Q: A methionine on one of the target's helices lies against the binder, with a tryptophan and an arginine on loops elsewhere in the site. The target is a DUF3558 domain-containing protein from Streptosporangium sandarakinum, and the minibinder has 64 residues.

Target: MIPRCTIYRPRQALIGTLLAGFFLSACSAGGTTDVASSRTLANPDAVVDAMNEAGIKCVNLQLLRLDEPKPTITAGSCTLFTESGEWAGSVKIMTSTKSSDELYAAEAAFYHQPDITAMTTFPIWIAQGDGWTVSCGTGQDQAERIAVALGGKAVSIAG

Starting binder: QLRSLDAVIRAAKRLGYDKVIRYDDGRVTLRKDDDDDDDVYVIQLELDKDGKVKLLLFLRFAAR

Predicted starting complex, target first:
Amino acid sequence: MIPRCTIYRPRQALIGTLLAGFFLSACSAGGTTDVASSRTLANPDAVVDAMNEAGIKCVNLQLLRLDEPKPTITAGSCTLFTESGEWAGSVKIMTSTKSSDELYAAEAAFYHQPDITAMTTFPIWIAQGDGWTVSCGTGQDQAERIAVALGGKAVSIAG
Amino acid sequence: QLRSLDAVIRAAKRLGYDKVIRYDDGRVTLRKDDDDDDDVYVIQLELDKDGKVKLLLFLRFAAR
């Protein structure tokens, strides 16, 4: 007998409530194709929104405090679900106002700490795009799926 | 070469993560209760179908 995870905090704030905004409409103009493909993924919420729009359901985003904070990096985690409601794992999302290279380096540094390396199976797979990463653990297929969906590429961290 | 859950739990206990929480959906969370630090320290473990650990998410939440 065990309940599911107790509602420990609310998925509340994470829901974000973006109800009205998506009727922005606009404008214009003939050359609209660039608008569709140039959306900037500037923070983990935007990455989650893009994943959900592409059919990759990730919910309950929780922002993370980094042990070595950088003012350019924001990190969060969310939980993947299939359409049938099954858990499909969790991912770590990071965004940077500077570069996705610093995100890769931060994730590699995390996994290369001796105590973490000893507990980790490599390679670790990451979907990486301009200014964002989504770390998927040993899930190469999932990193590739997210990368295709969001316009990035799958890369890996070796042990 | 995935690490067994028991091995990960033992390693995490050396880092102060004494509390193990298992959920119905198979997730396992390790938590450090810290008397001096108000932050909440959690390691969220993702397991494969054989119960081995395939990912750790190190979660640190500010309490204040």

How does the binder sit?

A: Its helix faces the target's Met119, and its fourth strand runs past the target's Phe110, Val91 and Arg65. All structures and binding changes here are computed predictions, not measurements. The best design so far serves as each mutant's parent.

Q: Were the binder to carry L15I and L55E, how would it fare?

A: Likely better, so both carry forward. On the helix, Ile15 keeps leucine's contacts with the target's Asp115 and Met119. On the fourth strand, Leu55 rests against the target's Gly137, whereas Glu55 only skims Cys136 through Gly139. A polar side chain may suit that spot, but the binder also repositions, and neither replacement can be credited alone.

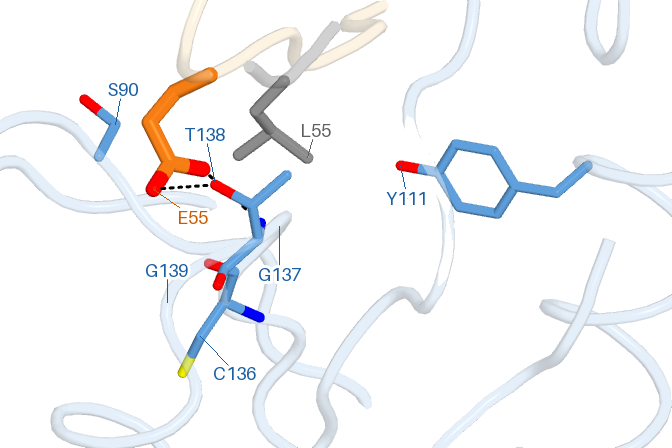
L55E beside the target's Cys136 to Gly139, with the old side chain gray, the new one orange and target residues blue. The close-ups each come from a single predicted structure, whose polar contacts are dashed; the description keeps to bonds found in a majority of the models.

Q: Suppose R60L goes into the fourth strand. Is that an upgrade?

A: No, a large predicted downgrade. Arg60 makes a salt bridge to the target's Asp67 and a backbone hydrogen bond with its Arg65. Leucine still touches Arg65 but loses both bonds, which probably anchor this end of the strand.

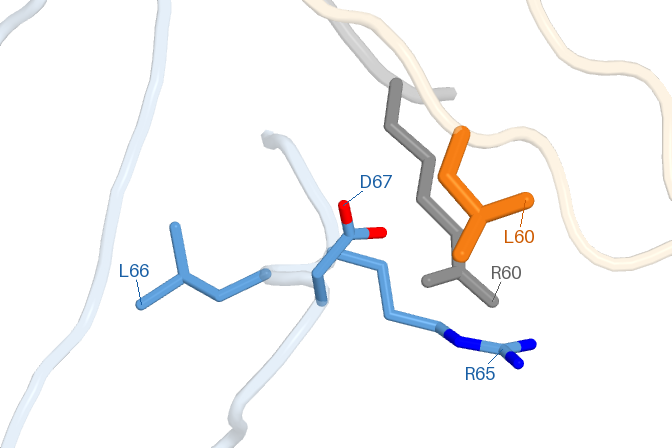
R60L with the target's Arg65, Leu66 and Asp67.

Q: Would Y23F be expected to raise or lower binding?

A: Neither, most likely. Neither ring at this loop position keeps steady contact with the target, so the hydroxyl seems dispensable. The parent stays.

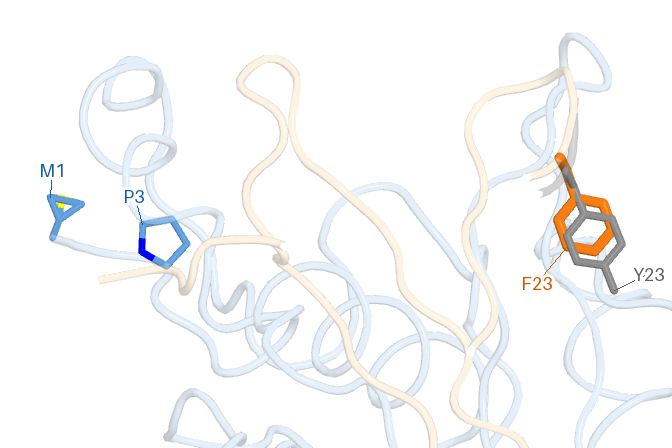
Y23F with the target's Met1 and Pro3.

Q: How would a mutant with I43E and A62L fare?

A: Likely far worse, with no reliable placement on the target. In the parent, third-strand Ile43 grazes the target's Met119, and loop residue Ala62 rests against its Arg65. A charge at 43 might disturb hydrophobic packing, but the cause is uncertain.

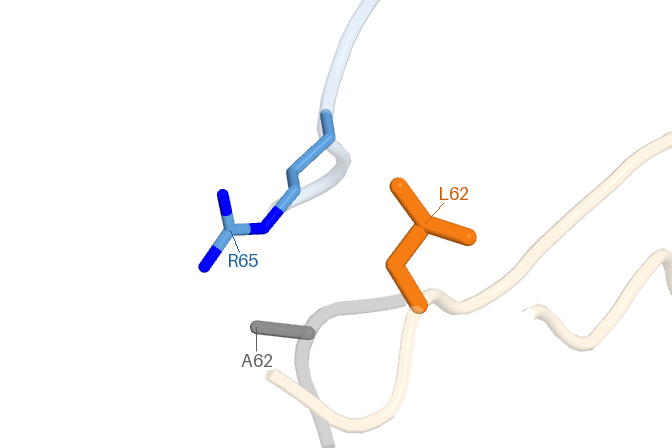
A62L near the target's Arg65, with the mutant laid onto the parent's pose.

Q: Is I43Q with E55T an upgrade?

A: No, a predicted downgrade. Gln43 still grazes the target's Met119, and Thr55 skims Cys136 through Thr138, no longer reaching Gly139. The binder moves, but such faint contacts explain little.

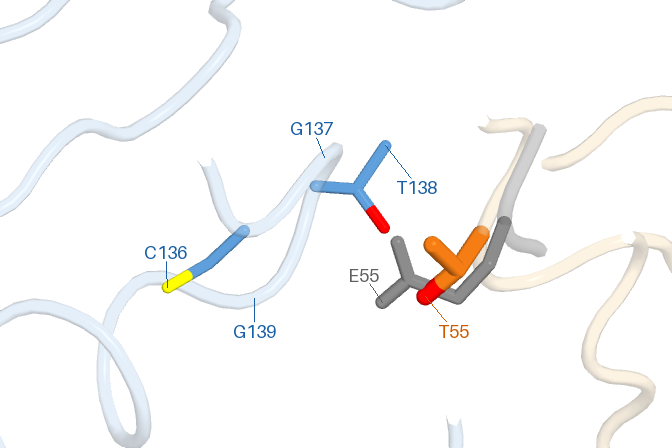
E55T beside the target's Cys136 to Gly139.

Q: Which way would A11F and L45D move predicted binding?

A: Sharply down, most likely, and the predicted placement is unreliable. In the parent, helical Ala11 fits against the target's Met119, and third-strand Leu45 brushes its Trp87. The bulky ring could crowd the methionine, or the aspartate could destabilize the strand.

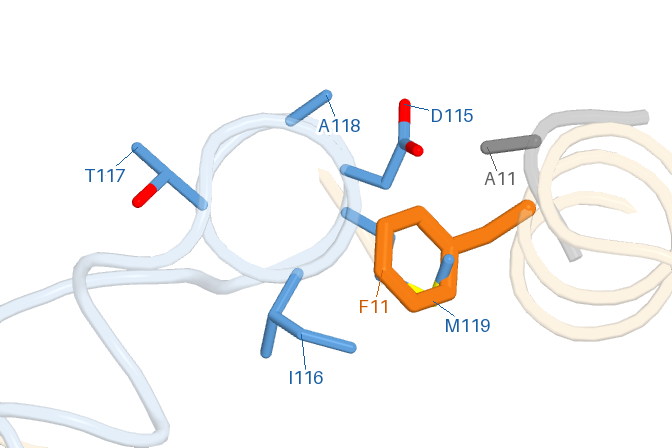
A11F beside the target's Asp115 to Met119, with the mutant laid onto the parent's pose.

Q: How would Y23L and L56F compare with the parent?

A: Likely worse. Position 23 stays clear of the target. On the fourth strand, Leu56 nestles against the target's Met119, while Phe56 meets Tyr111 and Thr120 instead, and the binder resettles. The ring may be too bulky, though it is not tested alone.

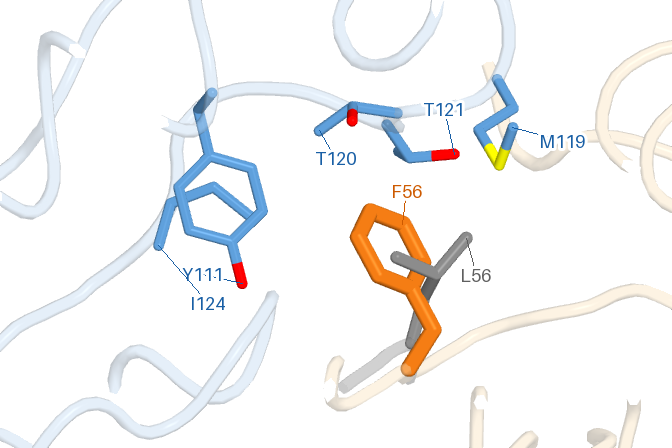
L56F among the target's Tyr111, Met119 and Thr120, with the parent laid onto the mutant's pose.

Q: Suppose the fourth strand takes L59A. Is that an upgrade?

A: No, more of a wash in the predictions. Leucine's contact with the target's Leu64 dwindles to a light touch. As the binder adjusts, its Leu57 leaves the target's Ser90 and Val91 while its Glu55 settles against Thr138, perhaps compensating. Leu59 stays.

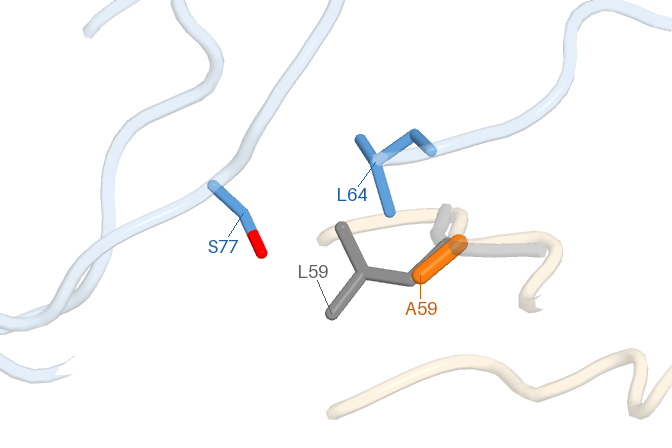
L59A with the target's Leu64 and Ser77.

Q: Is R60F predicted to raise or lower binding?

A: Lower it greatly, most likely. Like leucine, phenylalanine touches the target's Arg65 but loses the backbone hydrogen bond and the Asp67 salt bridge. In both mutants the binder's Asp39 also stops lying against Arg65. Hydrophobic bulk appears a poor substitute for arginine's polar bonds.

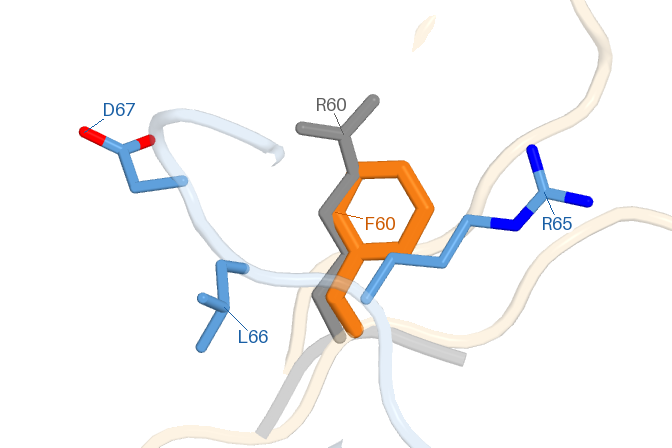
R60F with the target's Arg65, Leu66 and Asp67.

Q: Were the helix to carry V8I, how would it fare?

A: Likely on par, so it is not kept. The longer isoleucine reaches the target's Met119, which valine only grazes, but the binder's Ala12 loses its contact there, apparently an even trade.

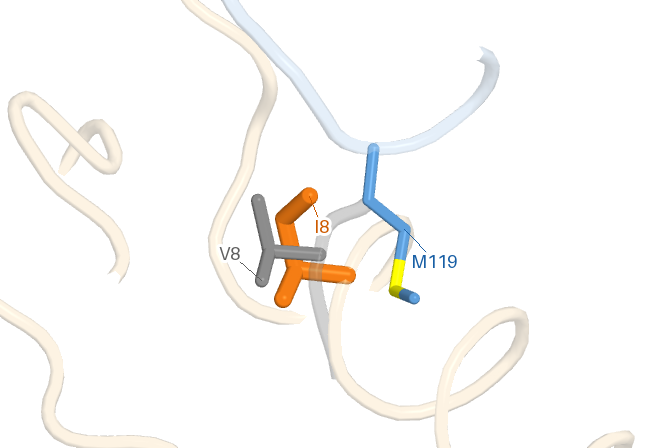
V8I with the target's Met119.

Q: Are E46R and A62P together an upgrade?

A: Yes, a predicted upgrade, and this mutant becomes the parent. On the third strand, Arg46 keeps glutamate's contact with the target's Trp87 and adds Ala88, hydrogen bonding to its backbone, as glutamate normally cannot. Pro62 touches the target's Leu64 as well as Arg65, and may stiffen the binder's tail. Either could account for the gain.

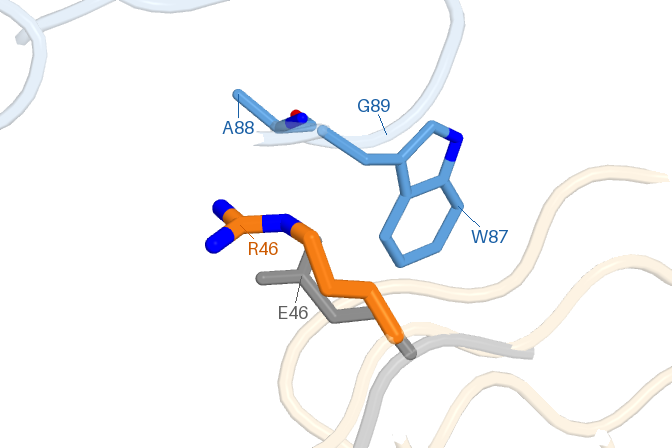
E46R with the target's Trp87, Ala88 and Gly89.

Q: Which way would Y41K be expected to move binding?

A: Neither way, most likely. Third-strand Tyr41 only brushes the target's Asp67, and lysine makes no lasting contact despite its complementary charge. Tyr41 stays.

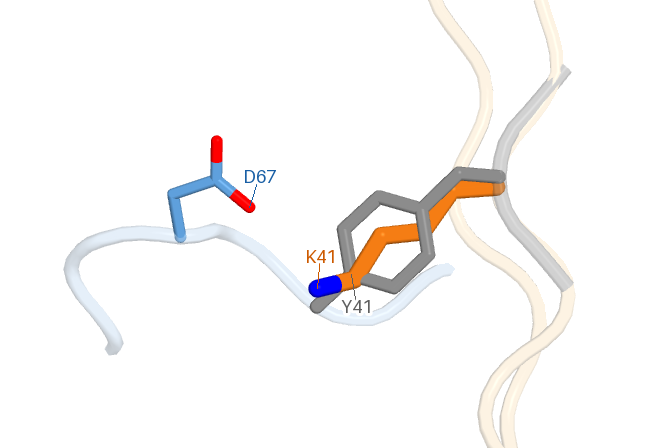
Y41K near the target's Asp67.

Q: How would D39E and L57Q fare?

A: Likely far worse. In its loop, Glu39 preserves aspartate's salt bridge to the target's Arg65. On the fourth strand, Gln57 trades leucine's packing against the target's Ser90 and Val91 for a hydrogen bond to the Ser135 backbone. That lost hydrophobic contact is the likelier cause, though the pairing leaves it unproven.

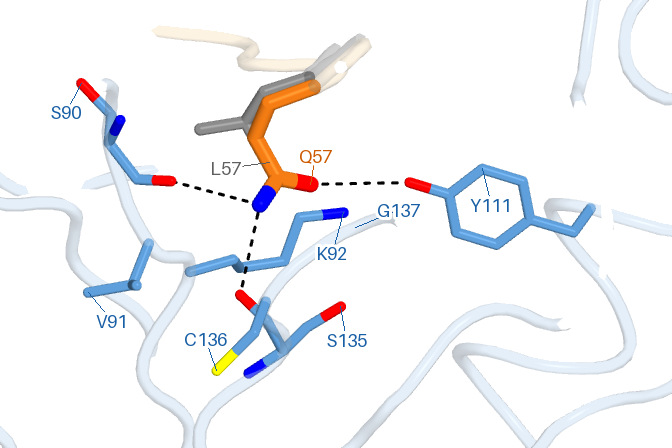
L57Q among the target's Ser90, Val91 and Ser135.

Q: Suppose Q1N and F58M go in. Is that an upgrade?

A: No, an expected wash, and neither is kept. Either terminal residue just grazes the target's Thr121. On the fourth strand, Met58 keeps phenylalanine's contacts with the target's Phe110 and Ile116 but loses Met119. A flexible hydrophobic side chain seems adequate here.

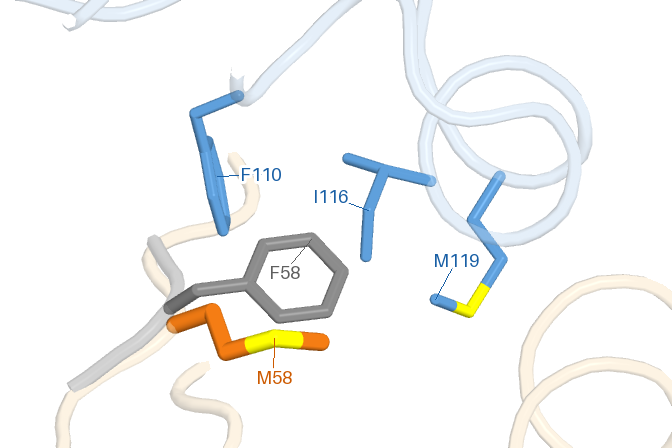
F58M with the target's Phe110, Ile116 and Met119.

Q: Would D39W and Y41H be expected to raise or lower binding?

A: Lower it considerably, most likely. Trp39 lies against the target's Arg65 but cannot form aspartate's salt bridge, and His41 loses tyrosine's faint touch on the target's Asp67. Since Y41K makes little predicted difference, position 39 is the stronger suspect.

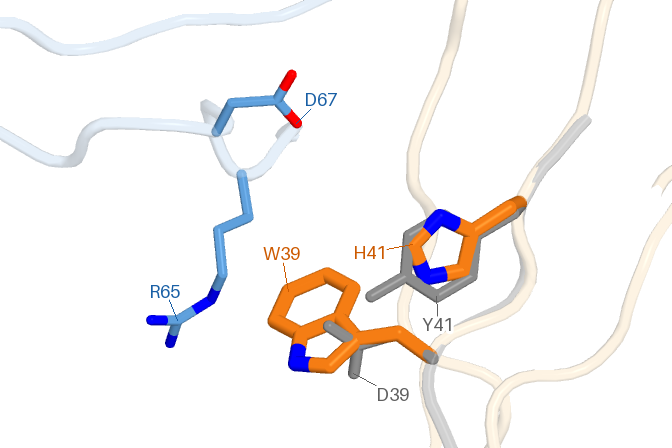
D39W and Y41H with the target's Arg65 and Asp67.

Q: Were the binder to carry D25N, how would it fare?

A: Likely better, making it the new parent. Loop residue Asp25 has no steady target contact, and Asn25 only brushes the target's Trp87, while the binder's Gln44 loses a hydrogen bond to Ser90. The contacts do not explain the gain, though removing a negative charge may help.

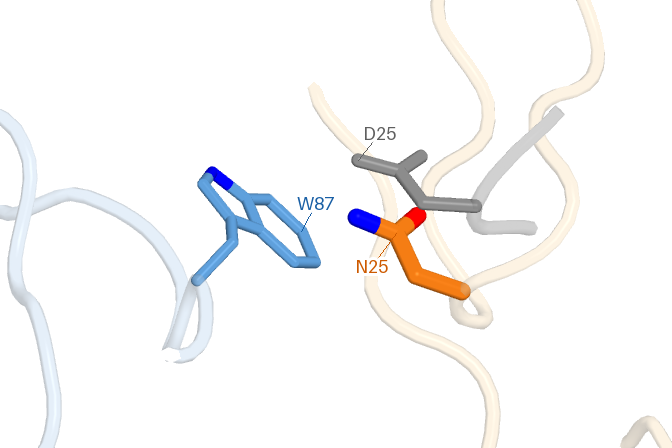
D25N near the target's Trp87.

Q: Is L2A with L56A an upgrade?

A: No, a predicted wash, so the parent stands. Position 2 grazes the target's Thr121 either way. Ala56 gives up the target's Met119, but its backbone hydrogen bonds to Tyr111, and the binder's Val8 moves against Met119. Position 56 seems to tolerate shrinking better than enlargement.

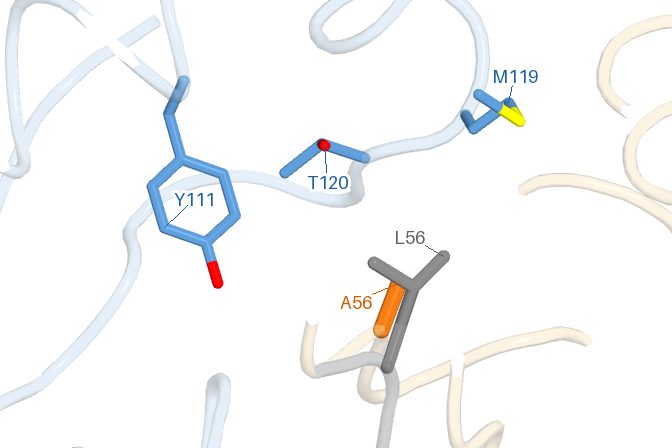
L56A with the target's Tyr111, Met119 and Thr120.

Q: Which design comes out best?

A: The one carrying L15I, D25N, E46R, L55E and A62P. It is predicted to bind far better than the start, with a confidently modelled interface.

Final binder: QLRSLDAVIRAAKRIGYDKVIRYDNGRVTLRKDDDDDDDVYVIQLRLDKDGKVKELLFLRFPAR

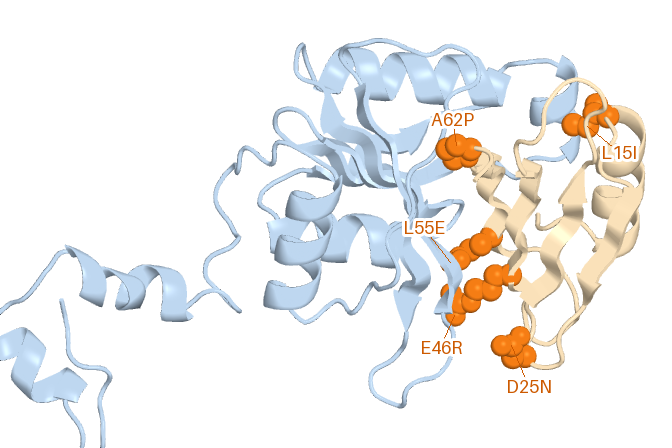
The final complex, with the target pale blue, the binder pale orange and side chains that differ from the start as orange spheres.

Q: What does this target want from a binder?

A: The predictions favor Arg60 facing the target's Asp67, with its backbone bonded to Arg65, and an acidic residue at 39 to pair with that arginine. They favor hydrophobic side chains at 57, against the target's Val91, and at 58, against Phe110 and Ile116. The target's Met119 is surrounded by the binder's Ala11, Ala12, Ile15 and Leu56, where extra packing brings no evident gain. Near the target's Trp87, Asn25 is favored, as is Arg46 when paired with Pro62 at the tail.

They disfavor replacing Arg60 with leucine or phenylalanine. On the weaker evidence of paired replacements, they also argue against aromatic rings at 11, 39 and 56, and against polar side chains at 43, 45 and 57.